The target is an actinomycete DNA-binding response regulator of the OmpR family, possibly a single domain of it.

Target sequence: MRALLRRHDDGPPTLDLGERWLDVAGRRVVGGAEGPVELSGRECQLLHLFASHPRHVLTRDELRRRVFEDADSPGAVDTYVYYLRRKLGRGVVRTVRGLGYQMGSA

Starting antibody Fv, numbered sequentially along each chain: VH: QVQLVETGGGLVQPGGSLRLSCEASEITFSDYFMTWVRQAPGKGLEWVSLIGPDGNTYLSDSLKGRFTVSRDNSKNTMNLEMNSLRAGDTAVYYCARVTIQDDYYIDVWGQGTTVTVSS VL: AIQLTQSPSSLSASVGDRVTITCQATHDTGYEVNWYQQKPGKAPKLLIYDASRLHTGVPSRFSGSGFGTTFTFTISSLQPEDIATYFCHQYDPPPSIFGPGTKVEIK

Computed backbone of the complex, before any changes:
Amino acid sequence: MRALLRRHDDGPPTLDLGERWLDVAGRRVVGGAEGPVELSGRECQLLHLFASHPRHVLTRDELRRRVFEDADSPGAVDTYVYYLRRKLGRGVVRTVRGLGYQMGSA
Amino acid sequence: QVQLVETGGGLVQPGGSLRLSCEASEITFSDYFMTWVRQAPGKGLEWVSLIGPDGNTYLSDSLKGRFTVSRDNSKNTMNLEMNSLRAGDTAVYYCARVTIQDDYYIDVWGQGTTVTVSS
Amino acid sequence: AIQLTQSPSSLSASVGDRVTITCQATHDTGYEVNWYQQKPGKAPKLLIYDASRLHTGVPSRFSGSGFGTTFTFTISSLQPEDIATYFCHQYDPPPSIFGPGTKVEIK
Repeated sequence: MRALLRRHDDGPPTLDLGERWLDVAGRRVVGGAEGPVELSGRECQLLHLFASHPRHVLTRDELRRRVFEDADSPGAVDTYVYYLRRKLGRGVVRTVRGLGYQMGSA
Repeated sequence: QVQLVETGGGLVQPGGSLRLSCEASEITFSDYFMTWVRQAPGKGLEWVSLIGPDGNTYLSDSLKGRFTVSRDNSKNTMNLEMNSLRAGDTAVYYCARVTIQDDYYIDVWGQGTTVTVSS
Repeated sequence: AIQLTQSPSSLSASVGDRVTITCQATHDTGYEVNWYQQKPGKAPKLLIYDASRLHTGVPSRFSGSGFGTTFTFTISSLQPEDIATYFCHQYDPPPSIFGPGTKVEIK
């Protein structure tokens, strides 16, 4: 009955970002000194993917395929990383030059 | 050759309004963040606003409520609407392109357009 | 919010001299400081990005270094065309901010 055990621990699903955590269902980062930080759907999907693979370098192509659509601009990955950094601090995601990005500290 | 050209500057009385435009040539405007930076006579550079490819905007706190930035990617233009102008808004206003892929920097600047707020 | 200071506010040097300008931030910026040159009557021009990386076409006499809160910009051998004001710039996180500038003149 793994589903029942998960329902008994009914807090919103969260991922540890270090000093804060991601509330995926609520599309926000909580636990920071300035209160909850609201994320767009794409921002939340992007951060969720990083937090789920914290030791992996995720290439721009991989991030594009998993989070963005062909109709999105070619630079959408870089754009949404910028938005996350503006909302959460520059250290939330680490740039790996010429390749892509990796989860940082939030 | 990438060029940015600002227009719409001029002399205006305090409390007045102006609309600045920035037109880009020879680039895919829709791929870039764009910024407005101003410089008062004899002073340093002051950031005004940033606008993302998808239209998300950021504005200097002191200018909120008076200035609005927008863009039209189909025309390769960015605009700055300036209302309730004050003497402290007198400056050269530059539009500029921001590179964000691996690095963050302002790499292409326009020539600037001058706004003078004087009675 | 991050504040930037620059030292010195102005300097005068001879052609061929080594010139050093320092930028200080109130908060850790990592490598996220750029350097711009503004010649009189002209728009600014990027020289150095991410503390130490030379922008395309910039002469090699220009260099930068630093991490965290302290950044240094150097002209190894000052040329007459280097008369300008030099600005450090921190672009992220918001607000984006420029240092007050350092005016460089020839003796």

Every structure and binding outcome described here was computed, not measured.

The first variant combined heavy-chain Y58R and I100P with light-chain T29S. Tyr58 had rested against target Tyr82, Tyr83 and Arg86, Ile100 against target Asp78, and Thr29 had grazed target Arg90. The variant was predicted to bind far worse than the starting design, which remained the baseline. No reliable complex emerged. Arginine may have repelled Arg86, or proline may have distorted CDR-H3.

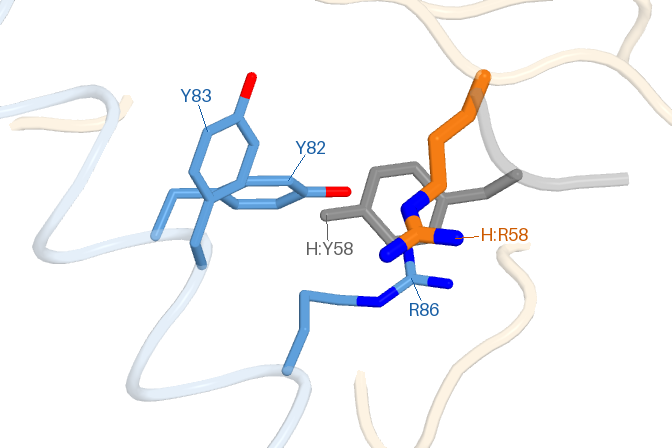
Heavy-chain Y58R is shown with the old side chain in gray, the new one in orange, and target Tyr82, Tyr83 and Arg86 in blue. The close-ups each come from a single predicted structure, whose polar contacts are dashed; the description keeps to bonds found in a majority of the models.

Heavy-chain G52D and Q101D came with light-chain D92G. Gly52 had brushed target Tyr83, and Asp92 target Arg85 and Arg90. Gln101 had touched target Asp78 and made backbone hydrogen bonds to target Arg60 and Tyr101. Computed binding went down sharply, and the baseline stayed. With the pose uncertain, crowding near Tyr83 and repulsion from Asp78 were only possible explanations.

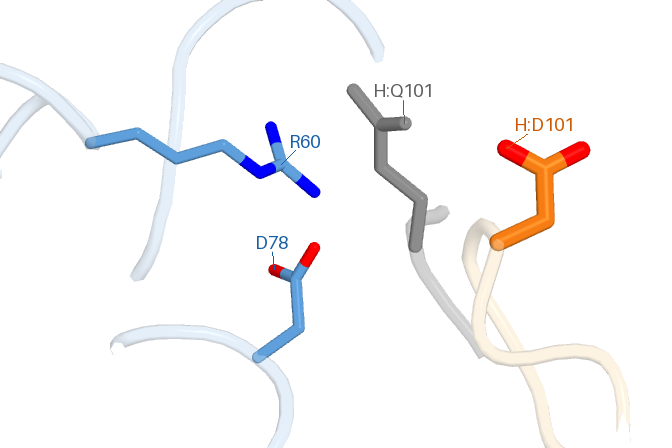
Heavy-chain Q101D is shown near target Arg60 and Asp78.

Light-chain D50N, made alone, replaced a CDR-L2 aspartate that formed a salt bridge with target Arg97. It was predicted to be helpful and entered the baseline. Asn50 hardly reached Arg97, so the contacts did not explain the gain. Heavy-chain Asp103 already paired with that arginine, and a second buried charge may not have repaid the cost of shedding its water.

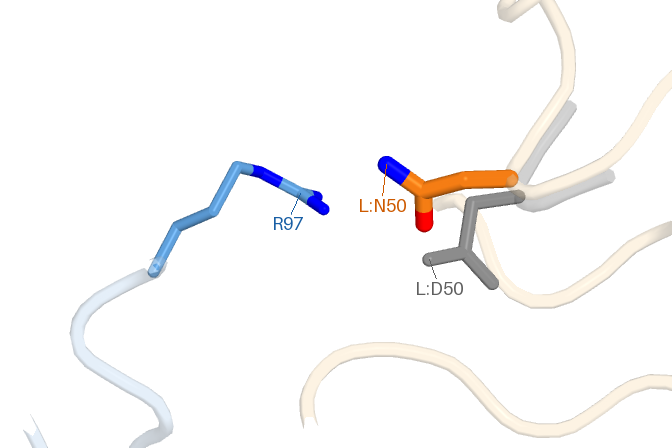
Light-chain D50N is shown beside target Arg97.

The next variant carried heavy-chain T57S, Y58F and I100V. Thr57 had no lasting target contact, Tyr58 lay against target Tyr82, Tyr83 and Arg86, and Ile100 now met target Asp78 and Tyr82. It outperformed the baseline in silico, and all three substitutions were kept. Ser57 stayed clear of the target, Phe58 retained Tyr83 and Arg86, and Val100 kept isoleucine's partners, while heavy-chain Gln101 lost contact with target Arg60. Slightly smaller side chains may have fitted more comfortably, though none could be credited individually.

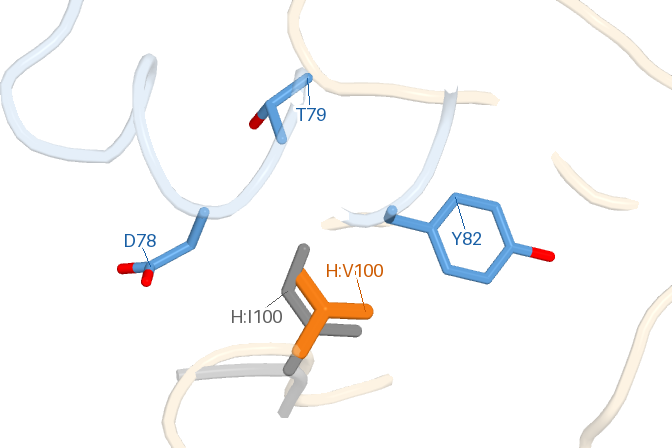
Heavy-chain I100V is shown with target Asp78, Thr79 and Tyr82.

Heavy-chain F33L, L50D and F58L all altered residues facing one target helix. Phe33 had covered its Thr79, Tyr82 and Tyr83, Leu50 its Tyr82, and Phe58 its Tyr83 and Arg86. Predicted binding was far worse, leaving the baseline unchanged. Asp50 gained a hydrogen bond to Tyr82 and a salt bridge to Arg86, but Leu33 reached only Tyr82, and Leu58 shifted from Tyr83 to Tyr82. Heavy-chain Asp54 also lost Tyr83, and heavy-chain Tyr104 its hydrogen bond to target Arg85. The new polar bonds apparently could not replace broad hydrophobic packing.

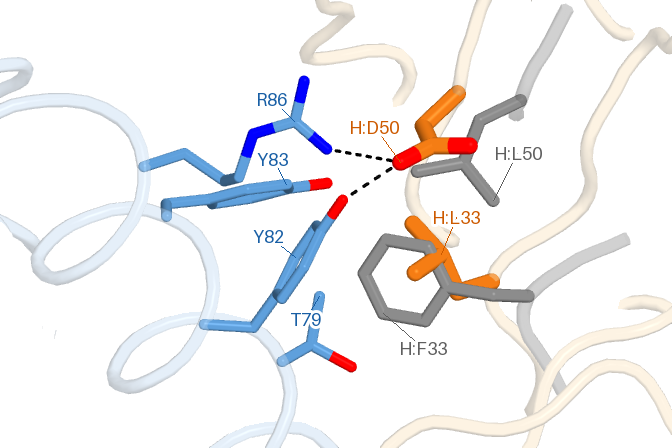
Heavy-chain F33L and L50D are shown with target Thr79, Tyr82, Tyr83 and Arg86.

Heavy-chain G52S was tested with light-chain D28H and T29S. Gly52 had skimmed target Tyr83, Asp28 had formed a salt bridge with target Arg90, and Thr29 sat just within reach of that arginine. Together they were predicted to be harmless but no help, and were not kept. Ser52 and heavy-chain Asn56 gained hydrogen bonds to Tyr83, while His28 let go of Arg90 and heavy-chain Phe33 lost Tyr83. Gains and losses may have cancelled.

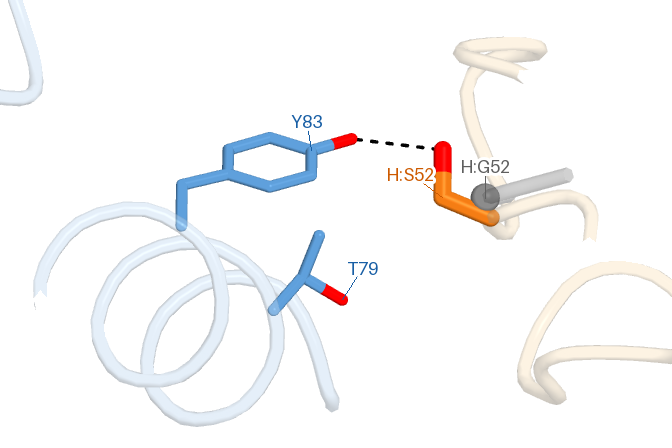
Heavy-chain G52S is shown near target Thr79 and Tyr83.

Another variant joined heavy-chain F33W, F58Y and Q101D. Phe33 had contacted target Thr79, Tyr82 and Tyr83, Phe58 target Tyr83 and Arg86, and Gln101 target Asp78. It underperformed badly in silico and was dropped, with no dependable pose. Since Tyr58 had been accommodated in the starting design, the likelier causes were tryptophan's bulk or Asp101, also present in an earlier steep decline.

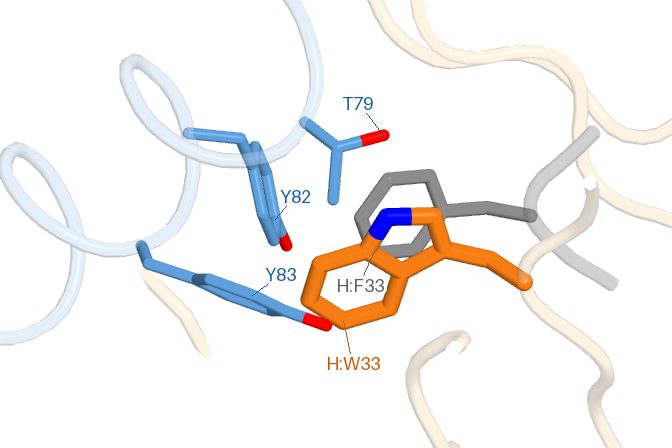
Heavy-chain F33W is shown facing target Thr79, Tyr82 and Tyr83.

Heavy-chain N56K, F58H and D103N were then combined. Asn56 and Phe58 had both leaned on target Tyr83, Phe58 also met target Arg86, and Asp103 was salt-bridged to target Arg97. Computed binding fell a long way, so the baseline stood. The complex could not be modelled with confidence. Disturbed packing around Tyr83 could have contributed, as could neutralizing the remaining acidic partner of Arg97.

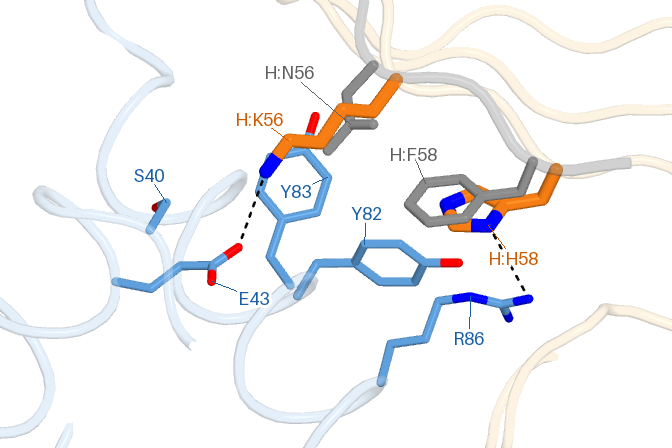
Heavy-chain F58H and N56K are shown with target residues including Tyr82, Tyr83 and Arg86.

Heavy-chain D102G and Y104S were accompanied by light-chain T29I, at the fringe of target Arg90. Asp102 had a salt bridge to target Arg60, contacts with target Thr95 and Arg97, and a hydrogen bond to the target Gly98 backbone. Tyr104 lay against target Tyr82 and Arg85, hydrogen-bonding to the latter. The set was predicted to be very harmful and was discarded. No trustworthy pose remained, plausibly because glycine and serine were too small to replace these CDR-H3 anchors.

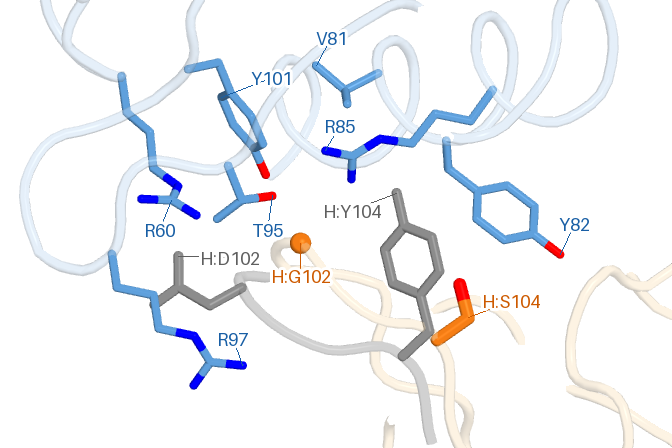
Heavy-chain D102G and Y104S are shown with target residues including Arg60, Tyr82, Arg85 and Arg97.

Heavy-chain Q101I and D102E were made with light-chain R53S. Gln101 had touched target Asp78, Asp102 had engaged target Arg60, Thr95, Arg97 and Gly98, and Arg53 had lain against the like-charged Arg97. This variant was predicted to bind much worse and was set aside. Yet Ile101 still met Asp78, Glu102 kept its partners and added a salt bridge to Arg97, and Ser53 removed the charge conflict by losing contact. Heavy-chain Tyr104 did lose its hydrogen bond to target Arg85, hinting at a shifted loop, but the contacts explained little of the drop.

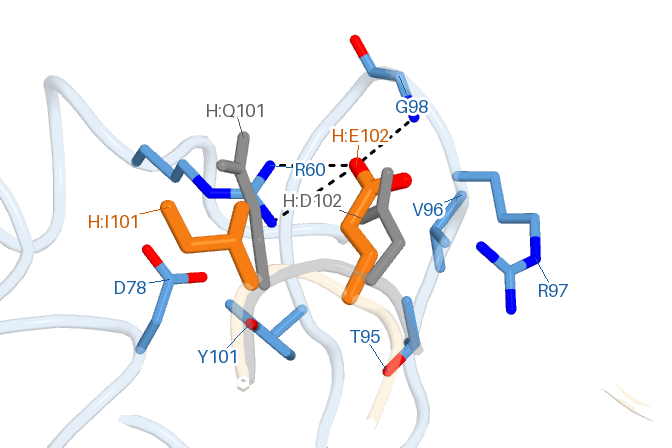
Heavy-chain D102E and Q101I are shown with target residues including Arg60, Asp78, Arg97 and Gly98.

Heavy-chain Q101K was tested alongside light-chain A51N and Y91I. Gln101 had rested on target Asp78, Tyr91 on target Tyr82, and Ala51 had no consistent target partner. Computed binding went up, and this variant became the baseline. Lys101 touched target Arg60 and Asp78, and the backbone hydrogen bonds to target Arg60 and Tyr101 returned. Neither Asn51 nor Ile91 held a steady contact, but light-chain Asp92 gained a hydrogen bond to Tyr82 and light-chain Tyr31 settled against target Arg90. Better seating of the loops may have helped, with no single substitution shown to be responsible.

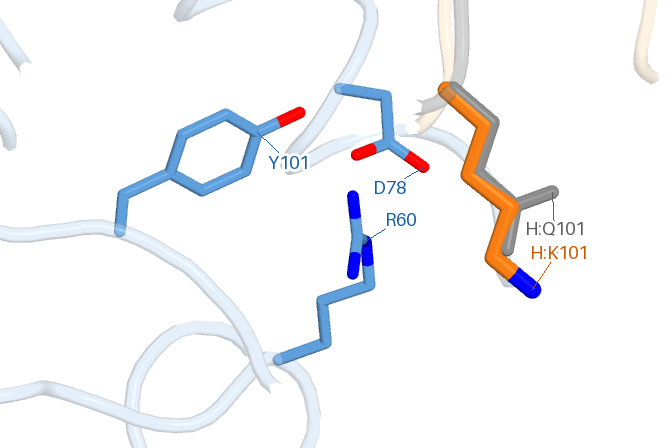
Heavy-chain Q101K is shown among target Arg60, Asp78 and Tyr101.

Heavy-chain N56S and Y104R came with light-chain N50E. Asn56 had contacted target Tyr83, Tyr104 had held target Tyr82 and Arg85, and Asn50 had only grazed target Arg97. In silico the variant greatly underperformed the baseline, which was retained. Its pose was unresolved. Arg104 may have repelled Arg85, and Glu50 restored a charge whose removal had earlier been predicted to help.

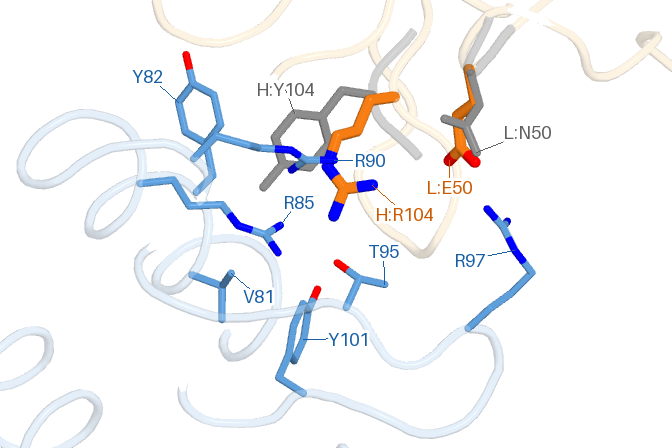
Heavy-chain Y104R and light-chain N50E are laid onto the baseline pose, near target residues including Tyr82, Arg85 and Arg97.

A further variant carried heavy-chain S57T and K101E with light-chain T29N. Ser57 had no regular contact, Lys101 engaged target Arg60, Asp78 and Tyr101, and Thr29 brushed target Arg90. Computed binding stayed about level, and the baseline held. Glu101 lost Arg60 and sat near the like-charged Asp78, but kept the backbone bond to Tyr101. Heavy-chain Val100 lost Asp78, while light-chain Asp92 reached target Arg86. Tolerance of this charge reversal suggested that charge alone explained neither the Lys101 variant's gain nor the Asp101 variants' losses.

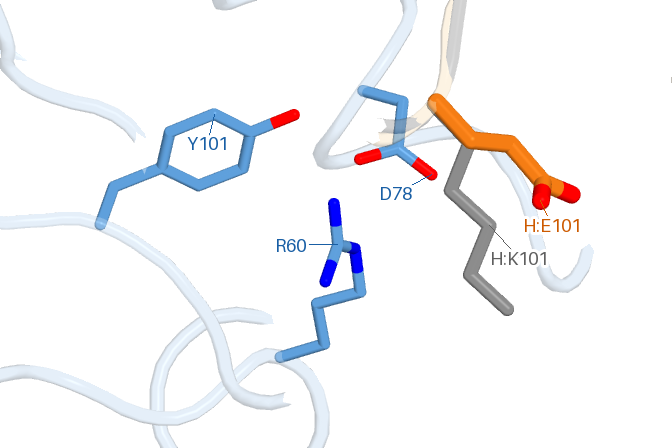
Heavy-chain K101E is shown with target Arg60, Asp78 and Tyr101.

Heavy-chain V100L, on its own, enlarged a residue touching target Asp78 and Tyr82. It was predicted to bind about as well as the baseline and was not adopted. Leu100 kept Tyr82 but lost Asp78, suggesting that the aromatic ring was this hydrophobic position's more useful partner.

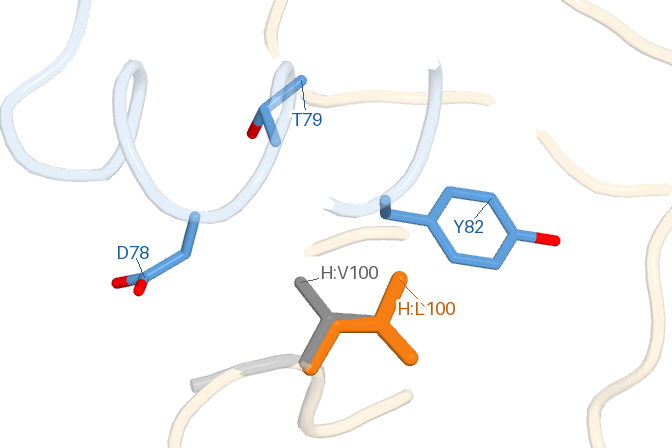
Heavy-chain V100L is shown near target Asp78, Thr79 and Tyr82.

Heavy-chain D31P and D103E were combined with light-chain T29D. Asp31 had skirted target Ser73 and Pro74, Asp103 had paired with target Arg97, and Thr29 had skimmed target Arg90. The substitutions were predicted to be essentially neutral and were not carried forward. Pro31 nestled against Pro74, Glu103 preserved the salt bridge, and Asp29 stayed peripheral. Keeping an acid at heavy-chain 103 was apparently enough, despite the added length.

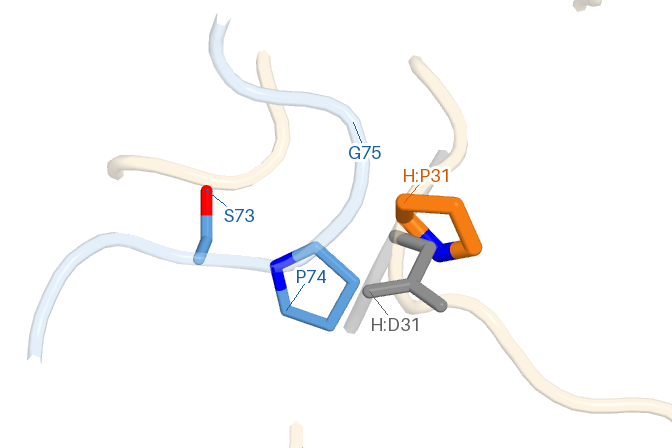
Heavy-chain D31P is shown beside target Ser73, Pro74 and Gly75.

The best design overall carried heavy-chain T57S, Y58F, I100V and Q101K with light-chain D50N, A51N and Y91I. It was predicted to bind far better than the starting design, through a confidently modelled interface.

Final sequence: VH: QVQLVETGGGLVQPGGSLRLSCEASEITFSDYFMTWVRQAPGKGLEWVSLIGPDGNSFLSDSLKGRFTVSRDNSKNTMNLEMNSLRAGDTAVYYCARVTVKDDYYIDVWGQGTTVTVSS VL: AIQLTQSPSSLSASVGDRVTITCQATHDTGYEVNWYQQKPGKAPKLLIYNNSRLHTGVPSRFSGSGFGTTFTFTISSLQPEDIATYFCHQIDPPPSIFGPGTKVEIK

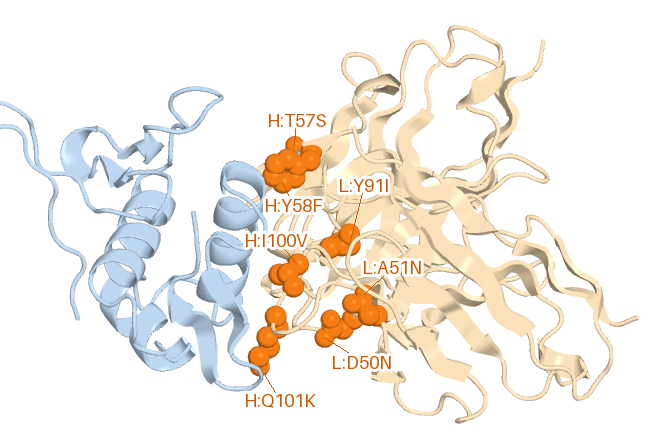
The whole final complex is shown with the target in pale blue, the binder in pale orange, and side chains that differ from the start as orange spheres.

On the target helix bearing Thr79, Tyr82, Tyr83, Arg85 and Arg86, the predictions favored aromatic and hydrophobic cover. It came from heavy-chain Phe33, Leu50, Phe58 and Tyr104, with a modest aliphatic side chain at heavy-chain 100. Heavy-chain Asp54 and light-chain Asp92 added hydrogen bonds to the target tyrosines.

Around target Arg60 and Arg97, the predictions favored aspartate at heavy-chain 102, either acid at heavy-chain 103, and neutral asparagine over aspartate at light-chain 50. Heavy-chain 101 accepted lysine, glutamine or glutamate, each able to make a backbone hydrogen bond to target Tyr101. At the edge, light-chain Tyr31 and Glu32 engaged target Arg90, while light-chain 29 tolerated several small polar residues.

The predictions argued against resizing heavy-chain Phe33, replacing the aromatics at heavy-chain 58 and 104 with small or basic residues, and putting proline at heavy-chain 100 or aspartate at 101, although each was tested only alongside other substitutions. Even on this arginine-rich surface, they favored preserving the packing over adding salt bridges.